Biochemist: The target is a DUF167 domain-containing protein from Archaea, with this sequence: MTKEKMINPSEYVINNSLRILVKPGKKRNCVLGYDYKKKALLIEVKAPPHNNEANKEVVRFLSKLLRRKIRIKSGHTAKLKTLVVH

The starting minibinder is: MLSKEELAEKFKKNLREMFEEELRKAKEGPKIAPFLVLMIGGEEDRIDALMTAINMFFQNQGLEPPTEEELEEYLKEALEIGEEYKKKLEAQ

Predicted structure:
């Protein structure tokens, strides 16, 4: 009943794994929420939509936000990515 | 159901509760205060963390994402609270 759901995106890390949906080419890095159907954290990143640039910014942004090491496990060329969170 | 004023007060209350919990858990061990530690960091890191909190709060309330105006209003208050708790952490 007293669940603290304010905002900790680390709550969605399960077994050192996190699914994300990425919208590149935005003005700012931002977590928008969680998509319960796709079971993925929705994020926007300010990098251009090119895979290498968007992927670099995803790792930089989430590593800082979660204070953990982030690696892309799968989905390097897709909007839906699976990350390893150390 | 909640007025704009009541919603903003609820957000501030929830933000303070999160920071208080993190402050208490910081005494118990490492890796417990991710948002609180970000308040020590640079302005970009603080803004990124607090905007995340605002967006998740709106979703938790069943609301559409905040408008840019709402984000700015909430962020102003959130930054003040973050600074308050940064000082509390530094005083420990």

Structural biologist: Every structure and binding change here comes from a computational model, not from observation.

Biochemist: Does changing the binder's Met51 to Ala, Asn55 to Ala and Gln59 to Asn weaken binding?

Structural biologist: No, predicted binding looks unaffected. These helix 3 mutations remove hydrogen bonds to the backbone of target Val31 and Tyr34, and most packing against target Arg28. Binder Asp45 and Asp48 gain contacts with target Arg60 and Asn29, respectively, perhaps compensating. The starting design stays.

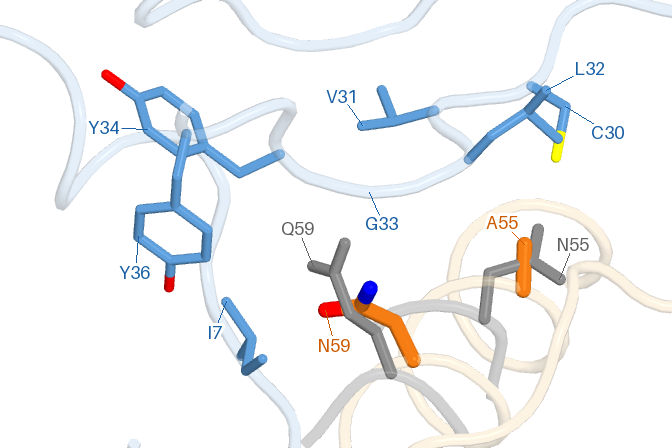
Gln59 to Asn and Asn55 to Ala near target Val31 to Tyr34, with old side chains gray, new ones orange and target residues blue. In every panel, a dashed line is a polar contact in that particular model; the discussion ignores those that don't recur across predictions.

Biochemist: Relative to the starting design, is the variant with Glu17 to Asp, Glu21 to Lys and Leu38 to Phe a tighter or looser binder?

Structural biologist: Much looser, by prediction. Asp17 escapes the like charge of target Glu4, and Lys21 packs against that glutamate. But in helix 2, Phe38 loses leucine's contact with target Leu65, and binder Phe35 leaves target Pro9. Those hydrophobic losses may outweigh the better charge match.

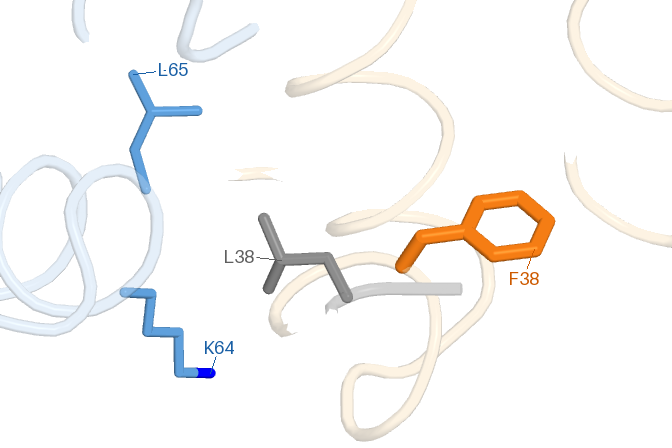
Leu38 to Phe beside target Lys64 and Leu65.

Biochemist: Weaker or stronger: the binder with Val37 to Glu?

Structural biologist: Neither, in the model. Valine packs against target Arg67, and glutamate keeps that contact while adding a salt bridge. An ion pair near solvent may barely repay the cost of shedding water. The mutation is not kept here.

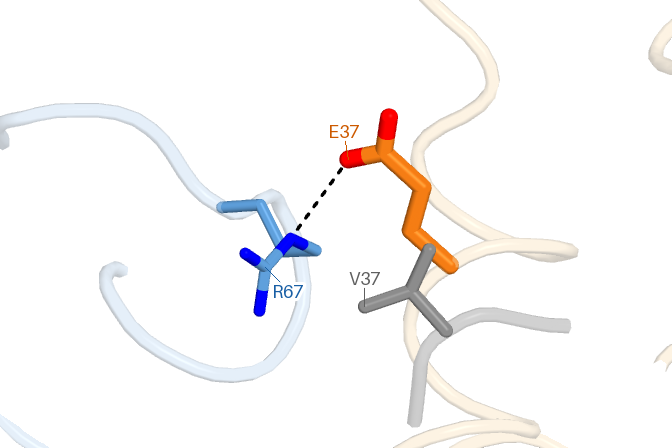
Val37 to Glu beside target Arg67.

Biochemist: Does Leu38 to Trp weaken binding?

Structural biologist: Yes, the predicted loss is large. Tryptophan makes no lasting target contact where leucine meets target Leu65, and binder Asp48 shifts from target Phe61 to Asn29. This single mutation suggests that a bulky ring fits the site poorly.

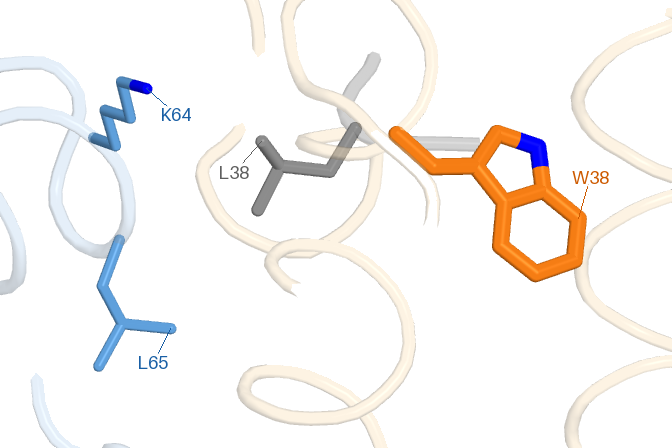
Leu38 to Trp beside target Lys64 and Leu65.

Biochemist: Is the variant with Leu38 to Tyr, Glu44 to Gln and Asp45 to Ile tighter or looser than the best design so far?

Structural biologist: Far looser, the model suggests, though it cannot place the binder reliably. Glu44 normally pairs with target Lys46 and Arg60, and Asp45 with target Lys64. Neutral replacements cannot form those salt bridges, but the ring at 38 is also suspect.

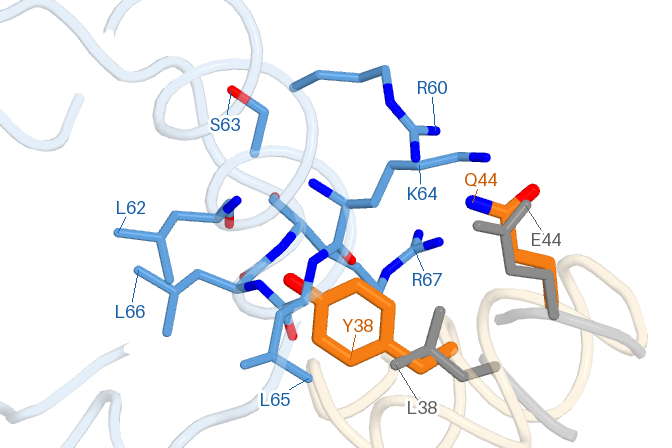
Glu44 to Gln and Leu38 to Tyr, overlaid on the earlier pose near target Arg60, Lys64 and Leu65.

Biochemist: Weaker or stronger with Phe11 to Ile, Thr52 to Phe and Asn60 to Glu?

Structural biologist: Predicted weaker. Phe52 packs against target Pro9 and Val31 as threonine does, while positions 11 and 60 make little or no contact either way. Binder Met18 gains target Met6, but Leu38 loses target Leu65. The larger ring might displace helix 2, though no mutation is isolated.

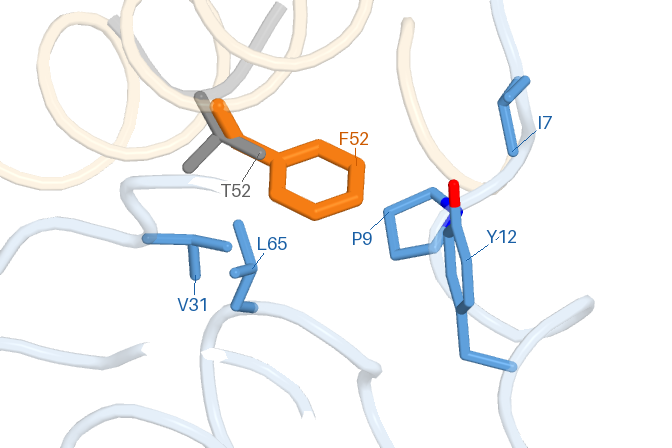
Thr52 to Phe among target Pro9, Val31 and Leu65.

Biochemist: Do Phe35 to Glu, Asp48 to Lys and Met51 to Pro weaken binding?

Structural biologist: Yes, sharply in the prediction, with no dependable binding arrangement. The original residues rest on target Pro9, Phe61 and Arg28, respectively. Charging a hydrophobic contact, adding lysine near a basic surface and putting proline in a helix could each do harm.

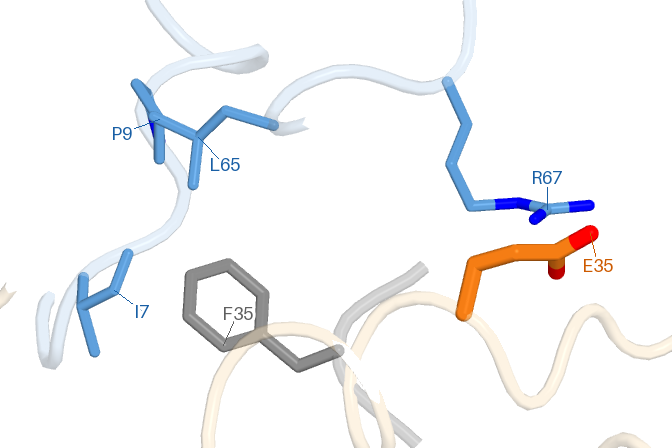
Phe35 to Glu, overlaid on the earlier pose near target Pro9 and Leu65.

Biochemist: Against the best design so far, is the variant with Leu15 to Glu, Met18 to Ile and Phe57 to Leu tighter or looser?

Structural biologist: Predicted to be much looser, and its placement is uncertain. Of the original residues, only Met18 steadily contacts the target, at Ile7. Leu15 and Phe57 may support the binder's own core, which a buried charge or smaller side chain could disturb.

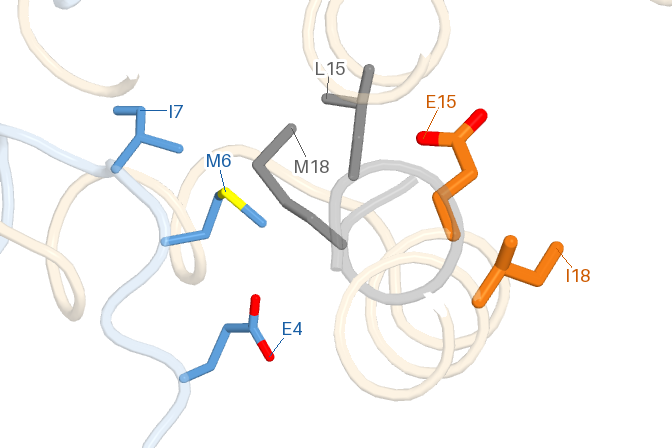
Met18 to Ile and Leu15 to Glu, overlaid on the earlier pose near target Glu4, Met6 and Ile7.

Biochemist: Weaker or stronger with Phe57 to Met alone?

Structural biologist: Much weaker, as computed, with no trustworthy pose. Phe57 has no steady target partner, so interface contacts don't explain this. Its ring may brace helix 3 within the binder.

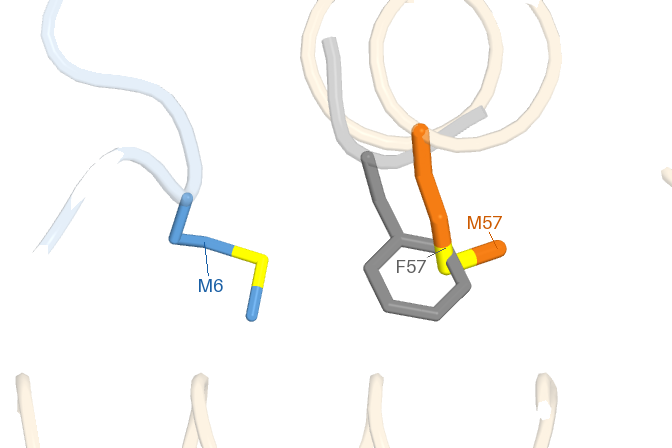
Phe57 to Met, overlaid on the earlier pose near target Met6.

Biochemist: Does Met56 to Gln weaken binding?

Structural biologist: Yes, the model predicts a large loss and settles on no clear complex. Met56 lies against target Ile7, Tyr12 and Gly33. Glutamine is similar in length, but its polar amide probably suits that hydrophobic patch badly.

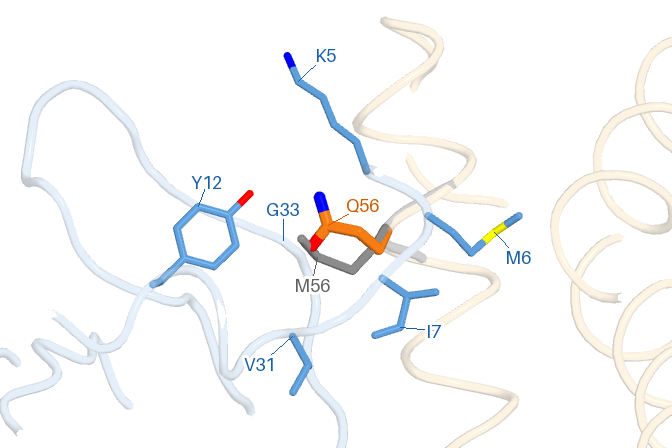
Met56 to Gln, overlaid on the earlier pose near target Ile7, Tyr12 and Gly33.

Biochemist: Is the variant with Asn14 to Leu, Val37 to Glu and Asn60 to Gln tighter or looser than the best design so far?

Structural biologist: Predicted tighter, so all three carry forward. Both asparagines only graze the target. Leu14, in helix 1, now packs against target Glu4 and Met6, while the longer Gln60 hydrogen-bonds to target Glu4 and the backbone of Lys5 and Ile7. Glu37 pairs with target Arg67 but changes little alone, so the gain probably comes from gripping the target's N-terminal loop.

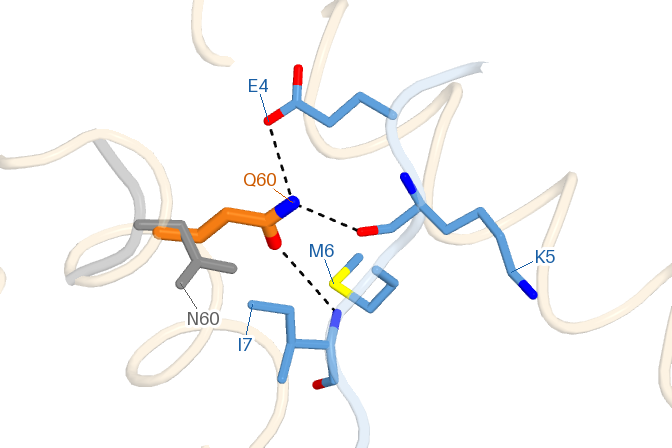
Asn60 to Gln beside target Glu4, Lys5, Met6 and Ile7.

Biochemist: Weaker or stronger with Leu38 to Tyr, Asp48 to His and Gln61 to Phe?

Structural biologist: Far weaker, by prediction. Tyr38 keeps leucine's packing on target Lys64 and Leu65, and even hydrogen-bonds to their backbone. However, His48 loses aspartate's salt bridge to target Arg28, Phe61 loses glutamine's hydrogen bond to target Glu4, and binder Gln60 loses two hydrogen bonds. The blame cannot be divided.

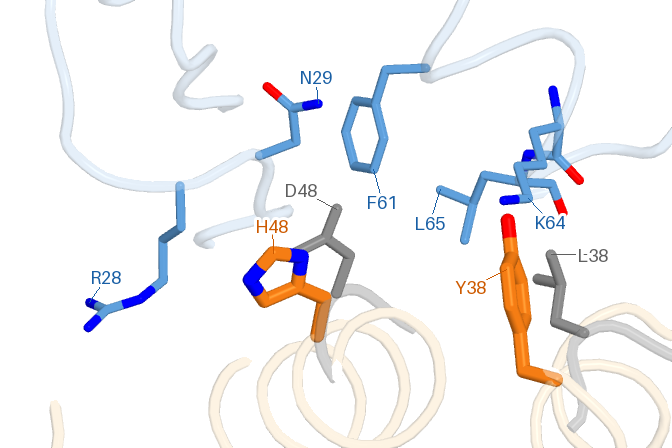
Leu38 to Tyr and Asp48 to His near target Arg28, Asn29, Lys64 and Leu65.

Biochemist: Does Gln59 to Phe weaken binding?

Structural biologist: No, modelled binding is about the same, so Gln59 stays. The ring gives up a hydrogen bond to the backbone of target Tyr34, but still covers target Gly33 and Tyr34 and reaches Tyr36. Extra packing may offset the lost bond.

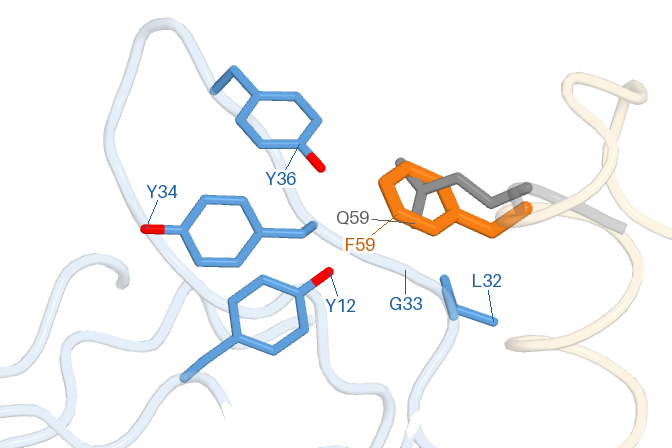
Gln59 to Phe beside target Gly33, Tyr34 and Tyr36.

Biochemist: Relative to the best design so far, is the variant with Asn55 to Phe, Gln59 to Asn and Gln60 to Asn tighter or looser?

Structural biologist: Looser, in the model. Phe55 adds packing on target Cys30, but the backbone hydrogen bonds to target Val31 and Tyr34 disappear, and Asn60 merely brushes target Ile7. The first variant tolerates losing those two bonds, so I suspect the shorter reach at 60, without excluding the ring at 55.

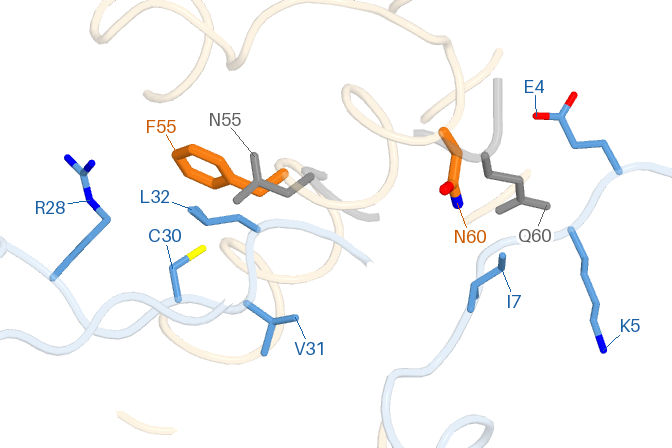
Gln60 to Asn and Asn55 to Phe near target Glu4, Ile7, Cys30 and Val31.

Biochemist: Weaker or stronger with Pro34 to Glu, Met56 to Ala and Gln59 to Phe?

Structural biologist: Predicted much weaker, with the pose unresolved. Phe59 is tolerated alone, and Pro34 only skims target Leu66 and Arg67. Losing methionine's packing on target Tyr12 and Gly33 is the likeliest cause, although the proline may help shape helix 2.

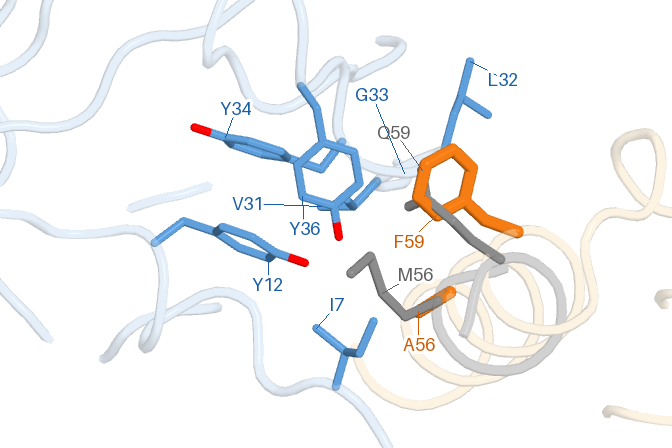
Gln59 to Phe and Met56 to Ala, overlaid on the earlier pose near target Tyr12, Gly33 and Tyr34.

Biochemist: Does Met51 to Ala weaken binding?

Structural biologist: No, it strengthens predicted binding and is kept. Alanine hardly contacts target Arg28, where methionine packs. That arginine leaves binder Asp48 and, along with target Lys27, pairs with Glu68 in binder helix 4, while Asp48 packs on target Phe61. Removing bulk may free this basic loop. The first variant includes Ala51 without a gain, so context seems to matter.

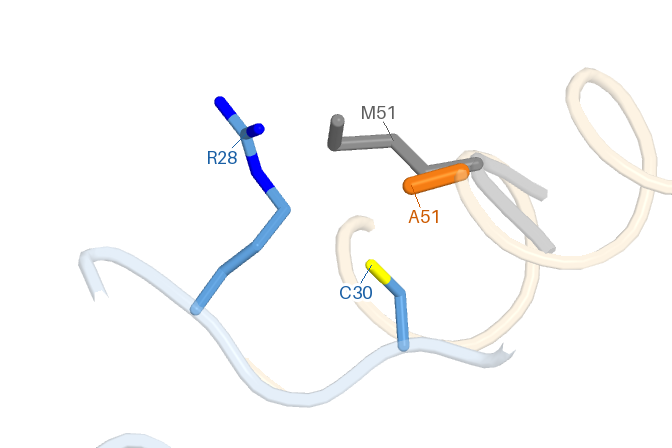
Met51 to Ala beside target Arg28 and Cys30.

Biochemist: Is the Glu17 to Asp variant tighter or looser than the best design so far?

Structural biologist: Neither; predicted affinity is about equal. Glu17 now forms a salt bridge with target Lys3, which the shorter aspartate loses. That pair apparently contributes little. Glu17 stays.

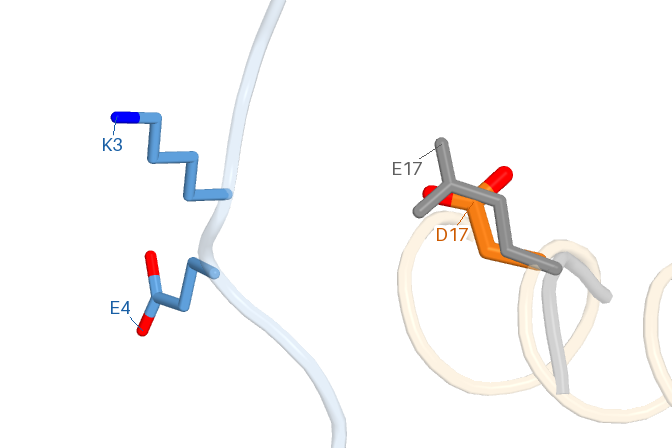
Glu17 to Asp near target Lys3 and Glu4.

Biochemist: Weaker or stronger with Phe57 to Tyr?

Structural biologist: Neither, by prediction, so Phe57 remains. Both rings just graze target Met6, and losing binder Gln60's hydrogen bond to target Ile7 has no clear cost. Tolerating tyrosine but not methionine suggests that this position needs an aromatic ring.

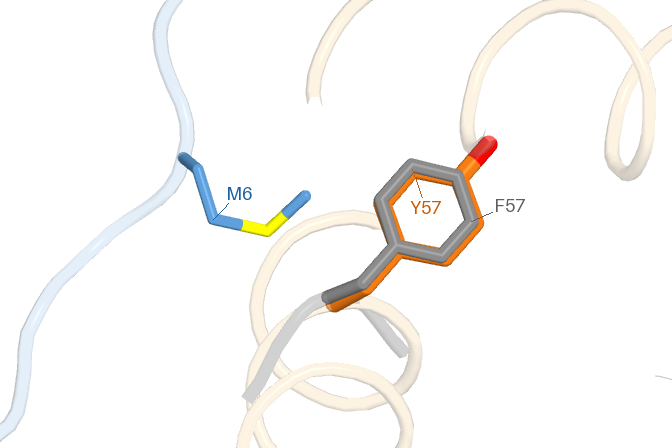
Phe57 to Tyr near target Met6.

Biochemist: Do Met18 to Leu, Glu44 to Ile and Asp45 to Trp weaken binding?

Structural biologist: Yes, the computed drop is large, and the binder's position is uncertain. Met18 normally packs on target Met6, while Glu44 and Asp45 pair with target Lys46 and Lys64. Hydrophobic replacements probably leave those lysines without partners, though Leu18 may contribute too.

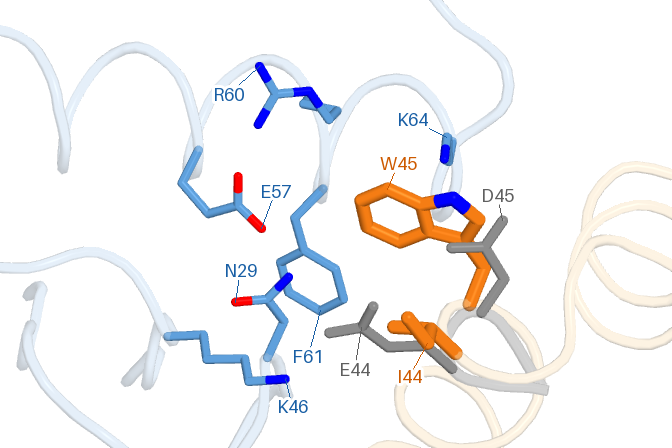
Glu44 to Ile and Asp45 to Trp, overlaid on the earlier pose near target Lys46, Arg60 and Lys64.

Biochemist: Which design is best overall?

Structural biologist: The one combining Asn14 to Leu, Val37 to Glu, Met51 to Ala and Asn60 to Gln. It has a confidently modelled interface and is predicted to bind far better than the start: MLSKEELAEKFKKLLREMFEEELRKAKEGPKIAPFLELMIGGEEDRIDALATAINMFFQQQGLEPPTEEELEEYLKEALEIGEEYKKKLEAQ

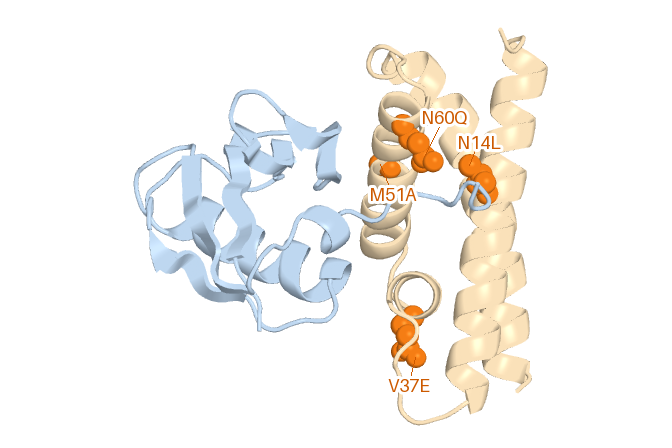
The final complex, target pale blue and binder pale orange, with side chains that differ from the start as orange spheres.

Biochemist: What does this target want from a binder?

Structural biologist: The predictions favor hydrophobic anchors: Met56 against target Tyr12 and Gly33, and Leu38 against target Lys64 and Leu65. Nearby, binder Thr52, Asn55 and Gln59 hydrogen-bond to the target's strand backbone, although 55 and 59 allow some change. The target's N-terminal loop appears to suit hydrophobic residues at binder positions 14 and 18 and a long amide at 60.

They also favor a small residue at 51, an aromatic at 57, and acids facing the target's basic patches: binder Glu44 and Asp45 toward Lys46 and Lys64, and binder Glu68 and Glu72 toward Lys27 and Arg28. Support for the acids comes only from contacts and combined mutations. The predictions argue against bulky rings at 38, a polar residue at 56, losing the ring at 57, and stripping the charges from 44 and 45.